Student: A histidine sits on a strand in the middle of this site, flanked by a leucine and an isoleucine. The target is a VOC domain-containing protein, and the binder is a nanobody.

Target sequence: MEKLIHSILAVFPTPNIEETAKYYNEVMGFRMVKYLDVKEPHICLYRDRVEIILTKANSEKIYTNRELYGYGEDSYFITDNQEALQNEFISKGAKIVRPLHITDYNNLEFVLEDIDGRWIAFGMKQK

Starting binder: QVQLQESGGGLVQPGGSLRLSCAASGSTPSFDSMGWYRQPPGKQREWVATINKSLNTQYADSVKGRFAISRDNAKNTVYLQMNDLKPEDTAVYYCNALDLYGSSWGQGTQVTVSS

Predicted complex (target, then binder):
């Protein structure tokens, strides 16, 4: 069967694309490519096979899934190196809101809060 | 408000055993997950083990086969059985409990493994 959907990337609106990009670079180890001299300025973030596009929000506040719906992370990143990744993020100043734990659906994961208030989970289902 | 209190720490010789306990008190929600972290001298806090309501467990590689986490859901209490203790296990051990809104931490209990 032909593969028609190849991948997905996240589009994260933010009040300040350069400030948020700096956070993702320094705290979570993303490399950035800036497209600031264009009609719609944006910054692309890369780490491993993950891409995030930062776009300028028309709001000073980013409304998260918890705020709008009472529960949930705003993004889930798949990793089987959860312990090492949490240790790296902590050493770089990350705000860990849910430390490494195993969920009722058998995921080993942790959750950090980014500079804009997003809850971002890192984890994977366990055997 | 939830308060977590660890107990069972102490001084033990290499190869020895200790059992840590952590009890929740106050307004006690049903915790989804409970776990243990430790902070060795001069180092950042590191994950040790976690357990969910269904008693599924996961362990850091450094303690697999030597440590066993368990919990009593009725008492909102988590335990850590530590066997074959090594000097590198010396740390302040913290329990952690998670609910829908975030996490709670205990005050810590000192474990010292020394000959």
């Amino acid at each position: 069967m032909e593969k028609l959907i190849h991948s997905i990337l996240a589009v994260f609106p933010t009040p300040n694309i350069e400030e948020t990009a700096k956070y993702y670079n320094e705290v979570m180890g993303f490399r950035m490519v800036k497209y600031l001299d264009v009609k719609e300025p944006h910054i692309c973030l890369y780490r491993d096979r993950v891409e995030i596009i930062l776009t300028k929000a028309n709001s000073e506040k980013i409304y998260t899934n918890r705020e709008l719906y009472g529960y949930g992370e705003d993004s889930y990143f798949i990793t089987d190196n959860q312990e090492a990744l949490q240790n790296e993020f902590i050493s770089k100043g990350a705000k860990i809101v849910r430390p490494l734990h195993i969920t009722d659906y058998n995921n080993l994961e942790f959750v950090l809060e980014d500079i804009d208030g997003r809850w971002i989970a890192f984890g994977m289902k366990q055997k | 408000q939830v308060q977590l209190q660890e107990s069972g720490g102490g001084l033990v010789q290499p190869g020895g055993s200790l059992r840590l306990s952590c009890a929740a008190s106050g307004s006690t929600p049903s915790f989804d997950s409970m776990g243990w972290y430790r902070q060795p001298p001069g180092k950042q806090r590191e994950w040790v083990a976690t357990i969910n309501k269904s008693l599924n467990t996961q362990y850091a590689d450094s303690v697999k086969g030597r440590f066993a986490i368990s919990r009593d859901n009725a008492k909102n209490t988590v335990y850590l059985q530590m066997n074959d203790l090594k000097p590198e296990d010396t740390a302040v051990y913290y329990c952690n409990a998670l609910d829908l809104y975030g996490s709670s931490w205990g005050q810590g209990t000192q474990v010292t493994v020394s000959s």

How do they meet?

Tutor: Every structure and binding effect here is inferred by computation, not observed. Numbering runs sequentially along each chain, without an antibody scheme. That histidine is target H101, touched by binder S33, T50 and L98. Binder Y37, T50 and N52 hydrogen-bond to the target backbone at L100, I102 and T103, respectively. From the binder's framework, W47 lies against target E83, L100 and L108, and W105 against target P99.

Student: Does L100R, in the binder's CDR3, damage the interface?

Tutor: No, predicted binding holds. The leucine only grazes target Y71, R98 and W119, and the arginine grazes R98, so there seems little to lose. Binder Q44 gains a hydrogen bond to the backbone of target S91, but the starting design remains the current lead.

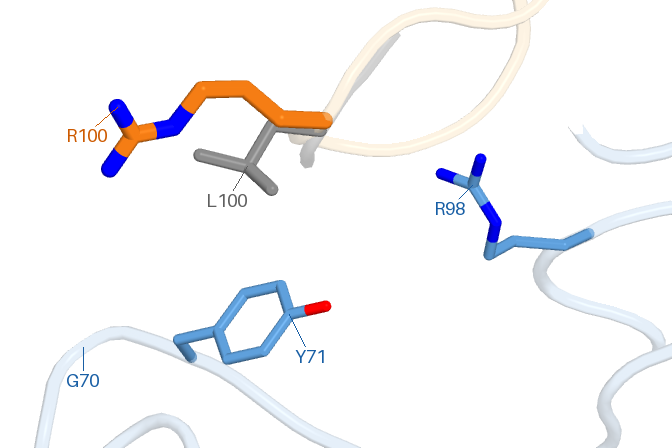
Binder L100R near target G70, Y71 and R98, with the old side chain gray, the new one orange and target residues blue. Dashes in these pictures mark polar contacts in a single prediction; the text goes by what most predictions agree on, which may be fewer bonds.

Student: Is the binder worse than the current lead after S33D, in CDR1?

Tutor: Yes, it is predicted to bind worse. Aspartate keeps serine's contact with target H101 and adds a hydrogen bond to the I102 backbone. The cost of partly burying a charge may outweigh that bond.

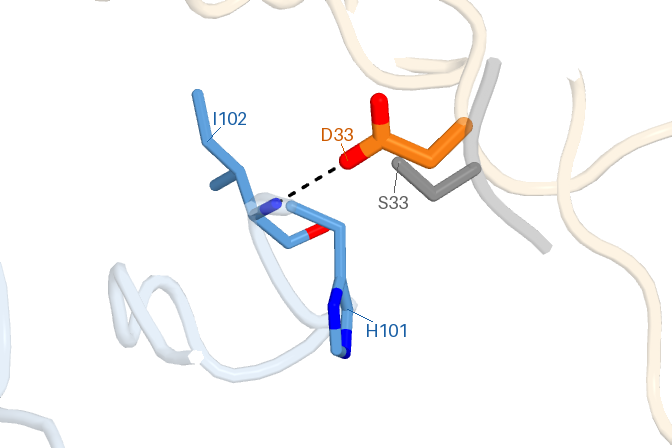
Binder S33D beside target H101 and I102.

Student: Stronger or weaker: which describes the N52I mutant, in CDR2?

Tutor: Much weaker, in the prediction. Asparagine touches target I102 and T103 and bonds to the T103 backbone. Isoleucine's side chain cannot make that bond, which may be why the mutant has no reliable docked position.

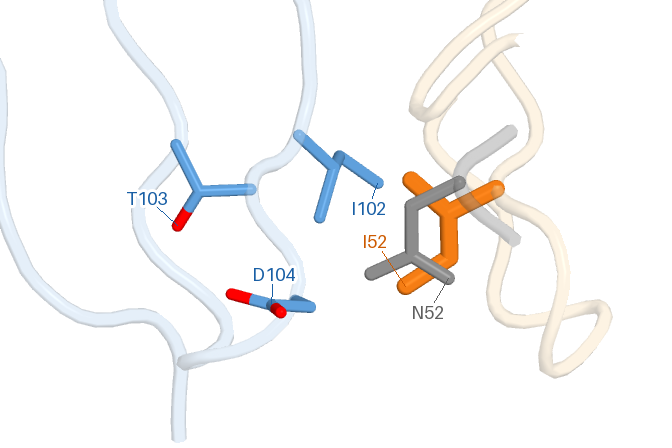
Binder N52I beside target I102, T103 and D104.

Student: Is binding gained or reduced with S103R, in CDR3?

Tutor: Predicted binding is sharply reduced. Serine rests against target P99, whereas with arginine the binder cannot be placed with confidence. A long, charged side chain may not fit beside that proline.

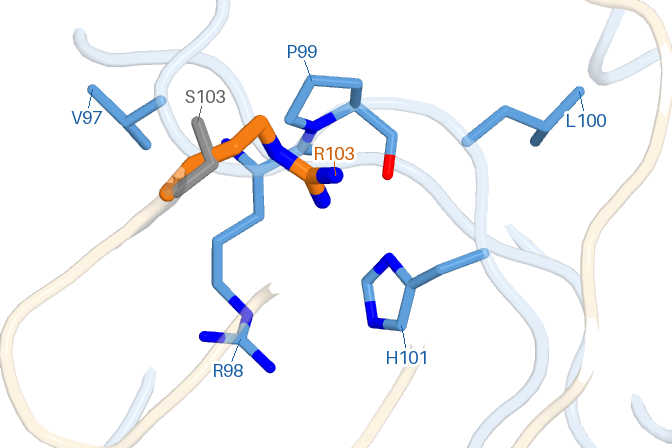
Binder S103R, overlaid on the earlier pose, near target R98, P99 and H101.

Student: Is S33R an upgrade over the current lead?

Tutor: No, it is a large predicted downgrade, with no trustworthy arrangement of the complex. Serine fits against target H101, and arginine plausibly crowds that spot.

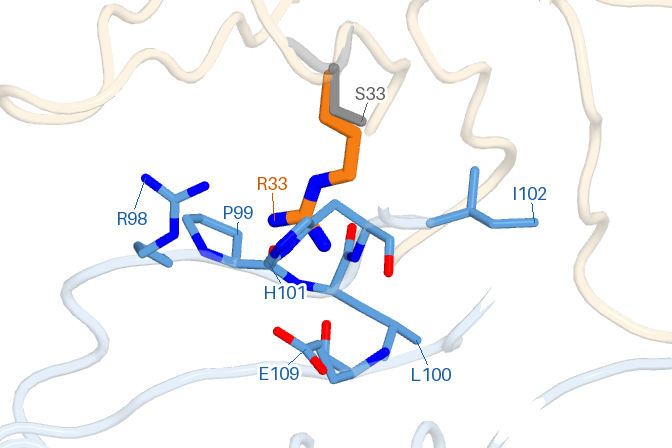
Binder S33R, overlaid on the earlier pose, near target R98, H101 and I102.

Student: Is the mutant with both S33D and the CDR2 change T57R a better binder?

Tutor: No, it is modelled as a poorer one. Aspartate again bonds to the backbone of target I102, while binder residue 57 only brushes I102 before and after. S33D also loses alone, so the arginine apparently offers no rescue.

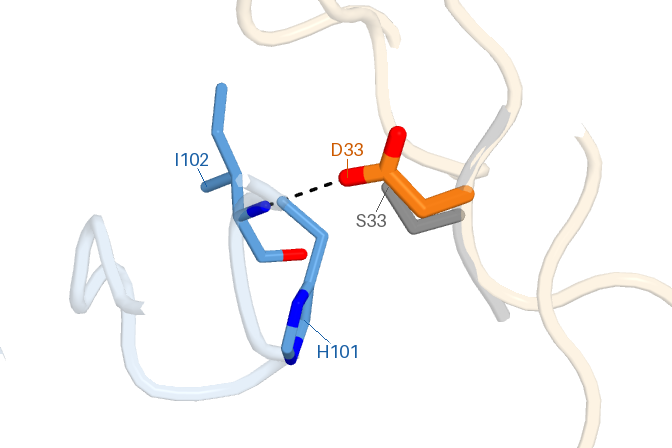
The S33D change of the double mutant, beside target H101 and I102.

Student: Does Q58L, in CDR2, harm the interface?

Tutor: No, binding is expected to stay about level. Leucine keeps glutamine's contacts with target L108 and Q126 and adds I102, and binder D32 gains a salt bridge to target R98. The extra contacts bring no clear benefit, so the change is not kept.

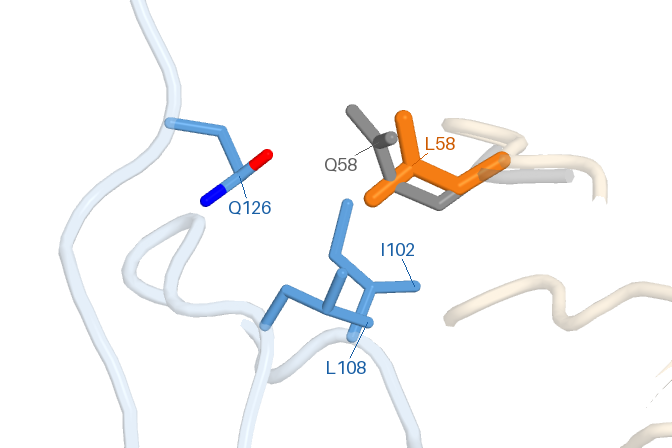
Binder Q58L among target I102, L108 and Q126.

Student: Does T50H, also in CDR2, leave the binder worse off?

Tutor: No, it is predicted to bind better and becomes the current lead. Histidine gives up threonine's packing and backbone hydrogen bond at target I102, touching only H101. Meanwhile binder S33 bonds to the I102 backbone and binder Q58 settles against I102. The ring may suit target H101 while its neighbors take over threonine's other roles.

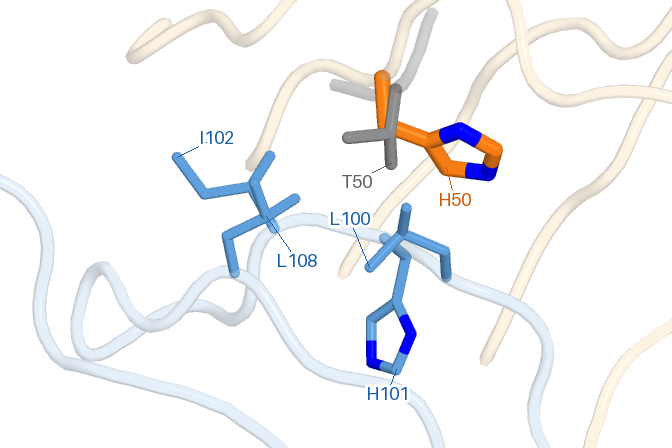
Binder T50H near target L100, H101, I102 and L108.

Student: Is binding stronger or weaker with L98Y, in CDR3?

Tutor: Far weaker, as computed. Tyrosine keeps leucine's contacts with target R98 and H101 and adds a hydrogen bond to R98, but the backbone of binder D99 loses its own bond to that arginine. The larger ring may disturb how the loop holds it.

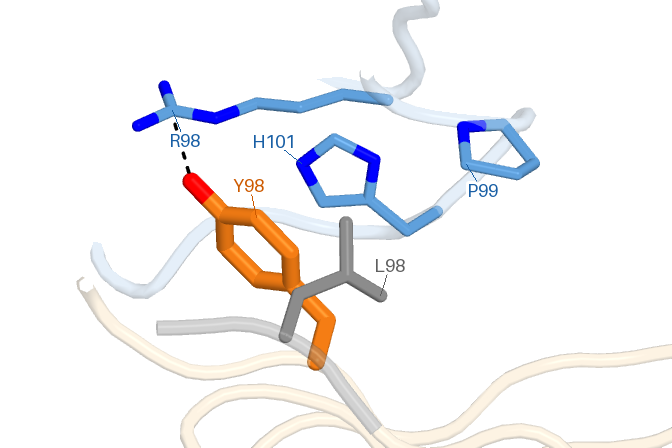
Binder L98Y beside target R98, P99 and H101.

Student: Does S33Y gain binding or reduce it?

Tutor: It greatly reduces predicted binding. In the current lead, serine both touches target H101 and bonds to the I102 backbone. Tyrosine yields no dependable complex, suggesting too little room for a ring.

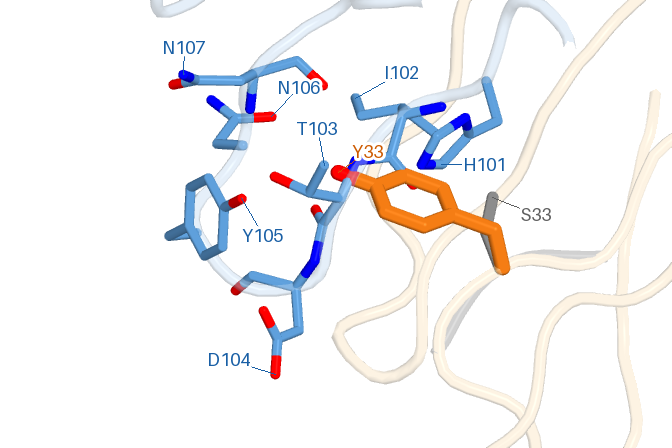
Binder S33Y, overlaid on the earlier pose, along target H101 through N107.

Student: Are binder changes T57L and L100R together an upgrade?

Tutor: Yes, a predicted upgrade, and both enter the current lead. Binder residue 57 still only skims target I102. At binder position 100, leucine's packing against target Y71 gives way to light contact with Y71 and R98. Binder Q58 gains a hydrogen bond to target Q126. These contacts explain little, and neither change can take the credit alone.

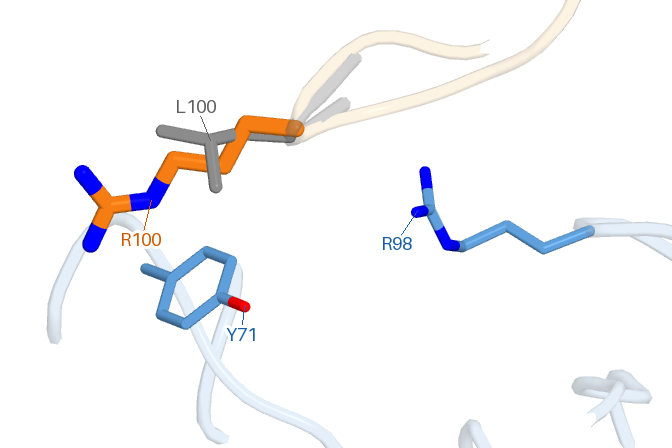
The binder's L100R change in the double mutant, near target Y71 and R98.

Student: Does S33W with S103M make a better binder than the current lead?

Tutor: No, a far poorer one by prediction, with no convincing fit. Binder S33 engages target H101 and I102, whereas S103 now hardly reaches target V97 and P99. Crowding by tryptophan would match the other position 33 mutants, but methionine may contribute.

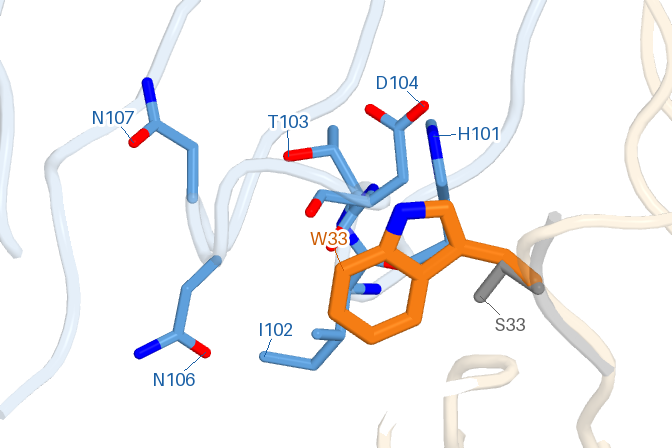
The double mutant's S33W, overlaid on the earlier pose, near target H101, I102 and T103.

Student: Does the reversion H50T damage the interface?

Tutor: Yes, modelled binding suffers. Threonine keeps contact with target H101 and recovers its packing and backbone bond at I102, yet histidine still wins. The quality of the fit against H101 may matter more.

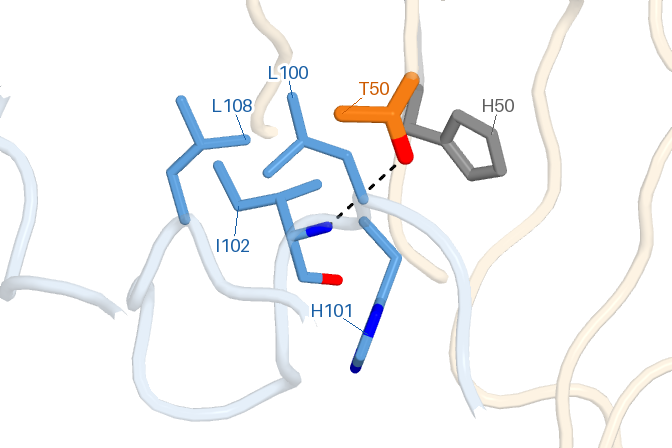
Binder H50T near target L100, H101, I102 and L108.

Student: Is the binder worse after Q58A?

Tutor: No, it is expected to bind better, and this is now the current lead. Alanine still touches target L108 but loses glutamine's hydrogen bond to Q126, which bonds to the backbone of binder L57 instead. A shorter side chain may let that backbone approach. The gain comes despite binder D61 now lying near the like-charged target E83.

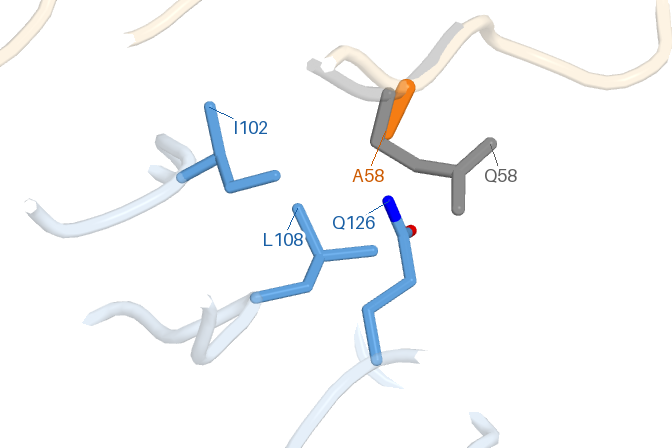
Binder Q58A among target I102, L108 and Q126.

Student: Which word fits the R100Y mutant, stronger or weaker?

Tutor: Weaker, by a wide predicted margin. Arginine lies against target Y71 in the current lead. Tyrosine does too, and adds a hydrogen bond to the backbone of target G70, so the contacts do not explain the loss.

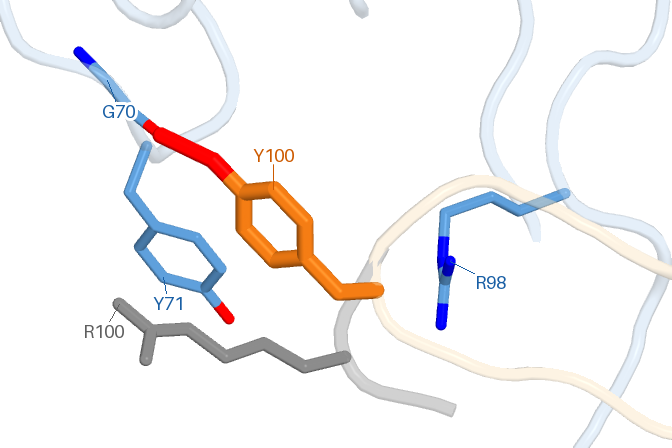
Binder R100Y near target G70, Y71 and R98.

Student: Is binding gained or reduced with D32Y, in CDR1?

Tutor: Heavily reduced, according to the prediction. Aspartate sits against target D104 despite their shared negative charge. Tyrosine removes that repulsion but leaves the binder's placement uncertain, perhaps because of its bulk.

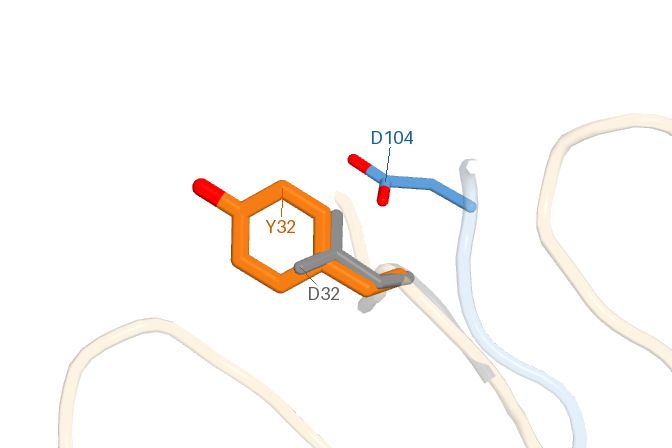
Binder D32Y, overlaid on the earlier pose, beside target D104.

Student: Is H50M an upgrade over the current lead?

Tutor: No, it is a computed downgrade. Methionine reaches target I102 as well as H101, but binder S33 loses its contact with H101. A flexible chain may organize this patch less well than histidine's flat ring.

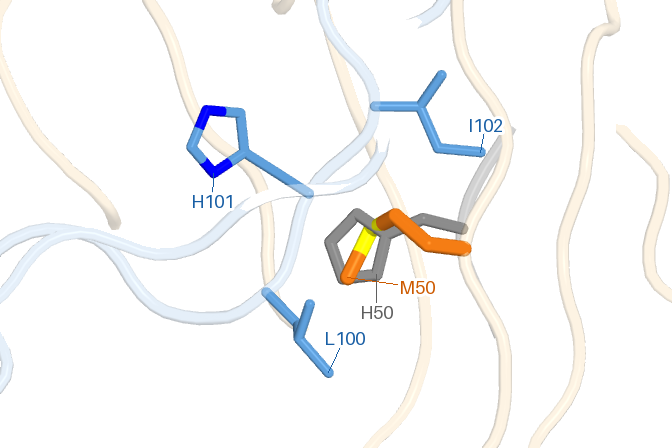
Binder H50M near target L100, H101 and I102.

Student: Is the mutant carrying D32N and R100W the better binder?

Tutor: No, it is predicted to be poorer. Asparagine stays against target D104 without the charge conflict, and tryptophan replaces arginine against target Y71. The contacts show no obvious fault, and the two effects cannot be separated.

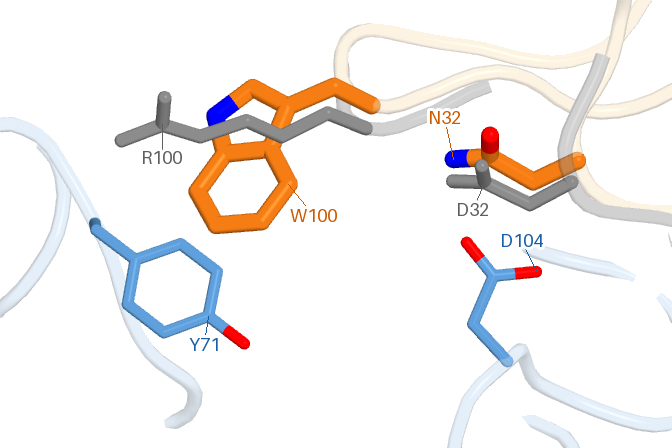
Binder R100W and D32N with target Y71 and D104.

Student: Which design comes out best overall?

Tutor: The one carrying T50H, T57L, Q58A and L100R. It is predicted to bind far better than the start, with a confidently modelled interface.

Its sequence: QVQLQESGGGLVQPGGSLRLSCAASGSTPSFDSMGWYRQPPGKQREWVAHINKSLNLAYADSVKGRFAISRDNAKNTVYLQMNDLKPEDTAVYYCNALDRYGSSWGQGTQVTVSS

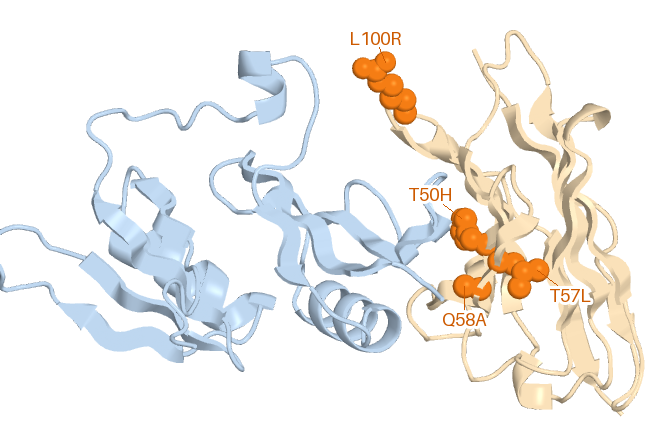
The whole final complex, with the target pale blue, the binder pale orange and side chains that differ from the start as orange spheres.

Student: So what does this target want from a binder?

Tutor: The predictions favor a close fit along target R98 through T103. Around target H101, they prefer histidine at binder position 50, a small neutral serine at 33 and leucine over tyrosine at 98. Binder S33, Y37 and N52 supply hydrogen bonds to the target backbone, and the backbone of binder D99 holds target R98. The binder's aromatic Y37, W47 and W105 cover target P99, L100 and L108, though no mutant tests them.

Toward the edges, the predictions favor alanine at binder position 58, against target L108, and the pairing of leucine at 57 with arginine at 100. They disfavor bulk or charge at binder position 33, isoleucine at 52, arginine at 103, and tyrosine at 32 or 100. An added hydrogen bond or a removed repulsion does not by itself promise better predicted binding here, because the new side chain also has to suit its surroundings.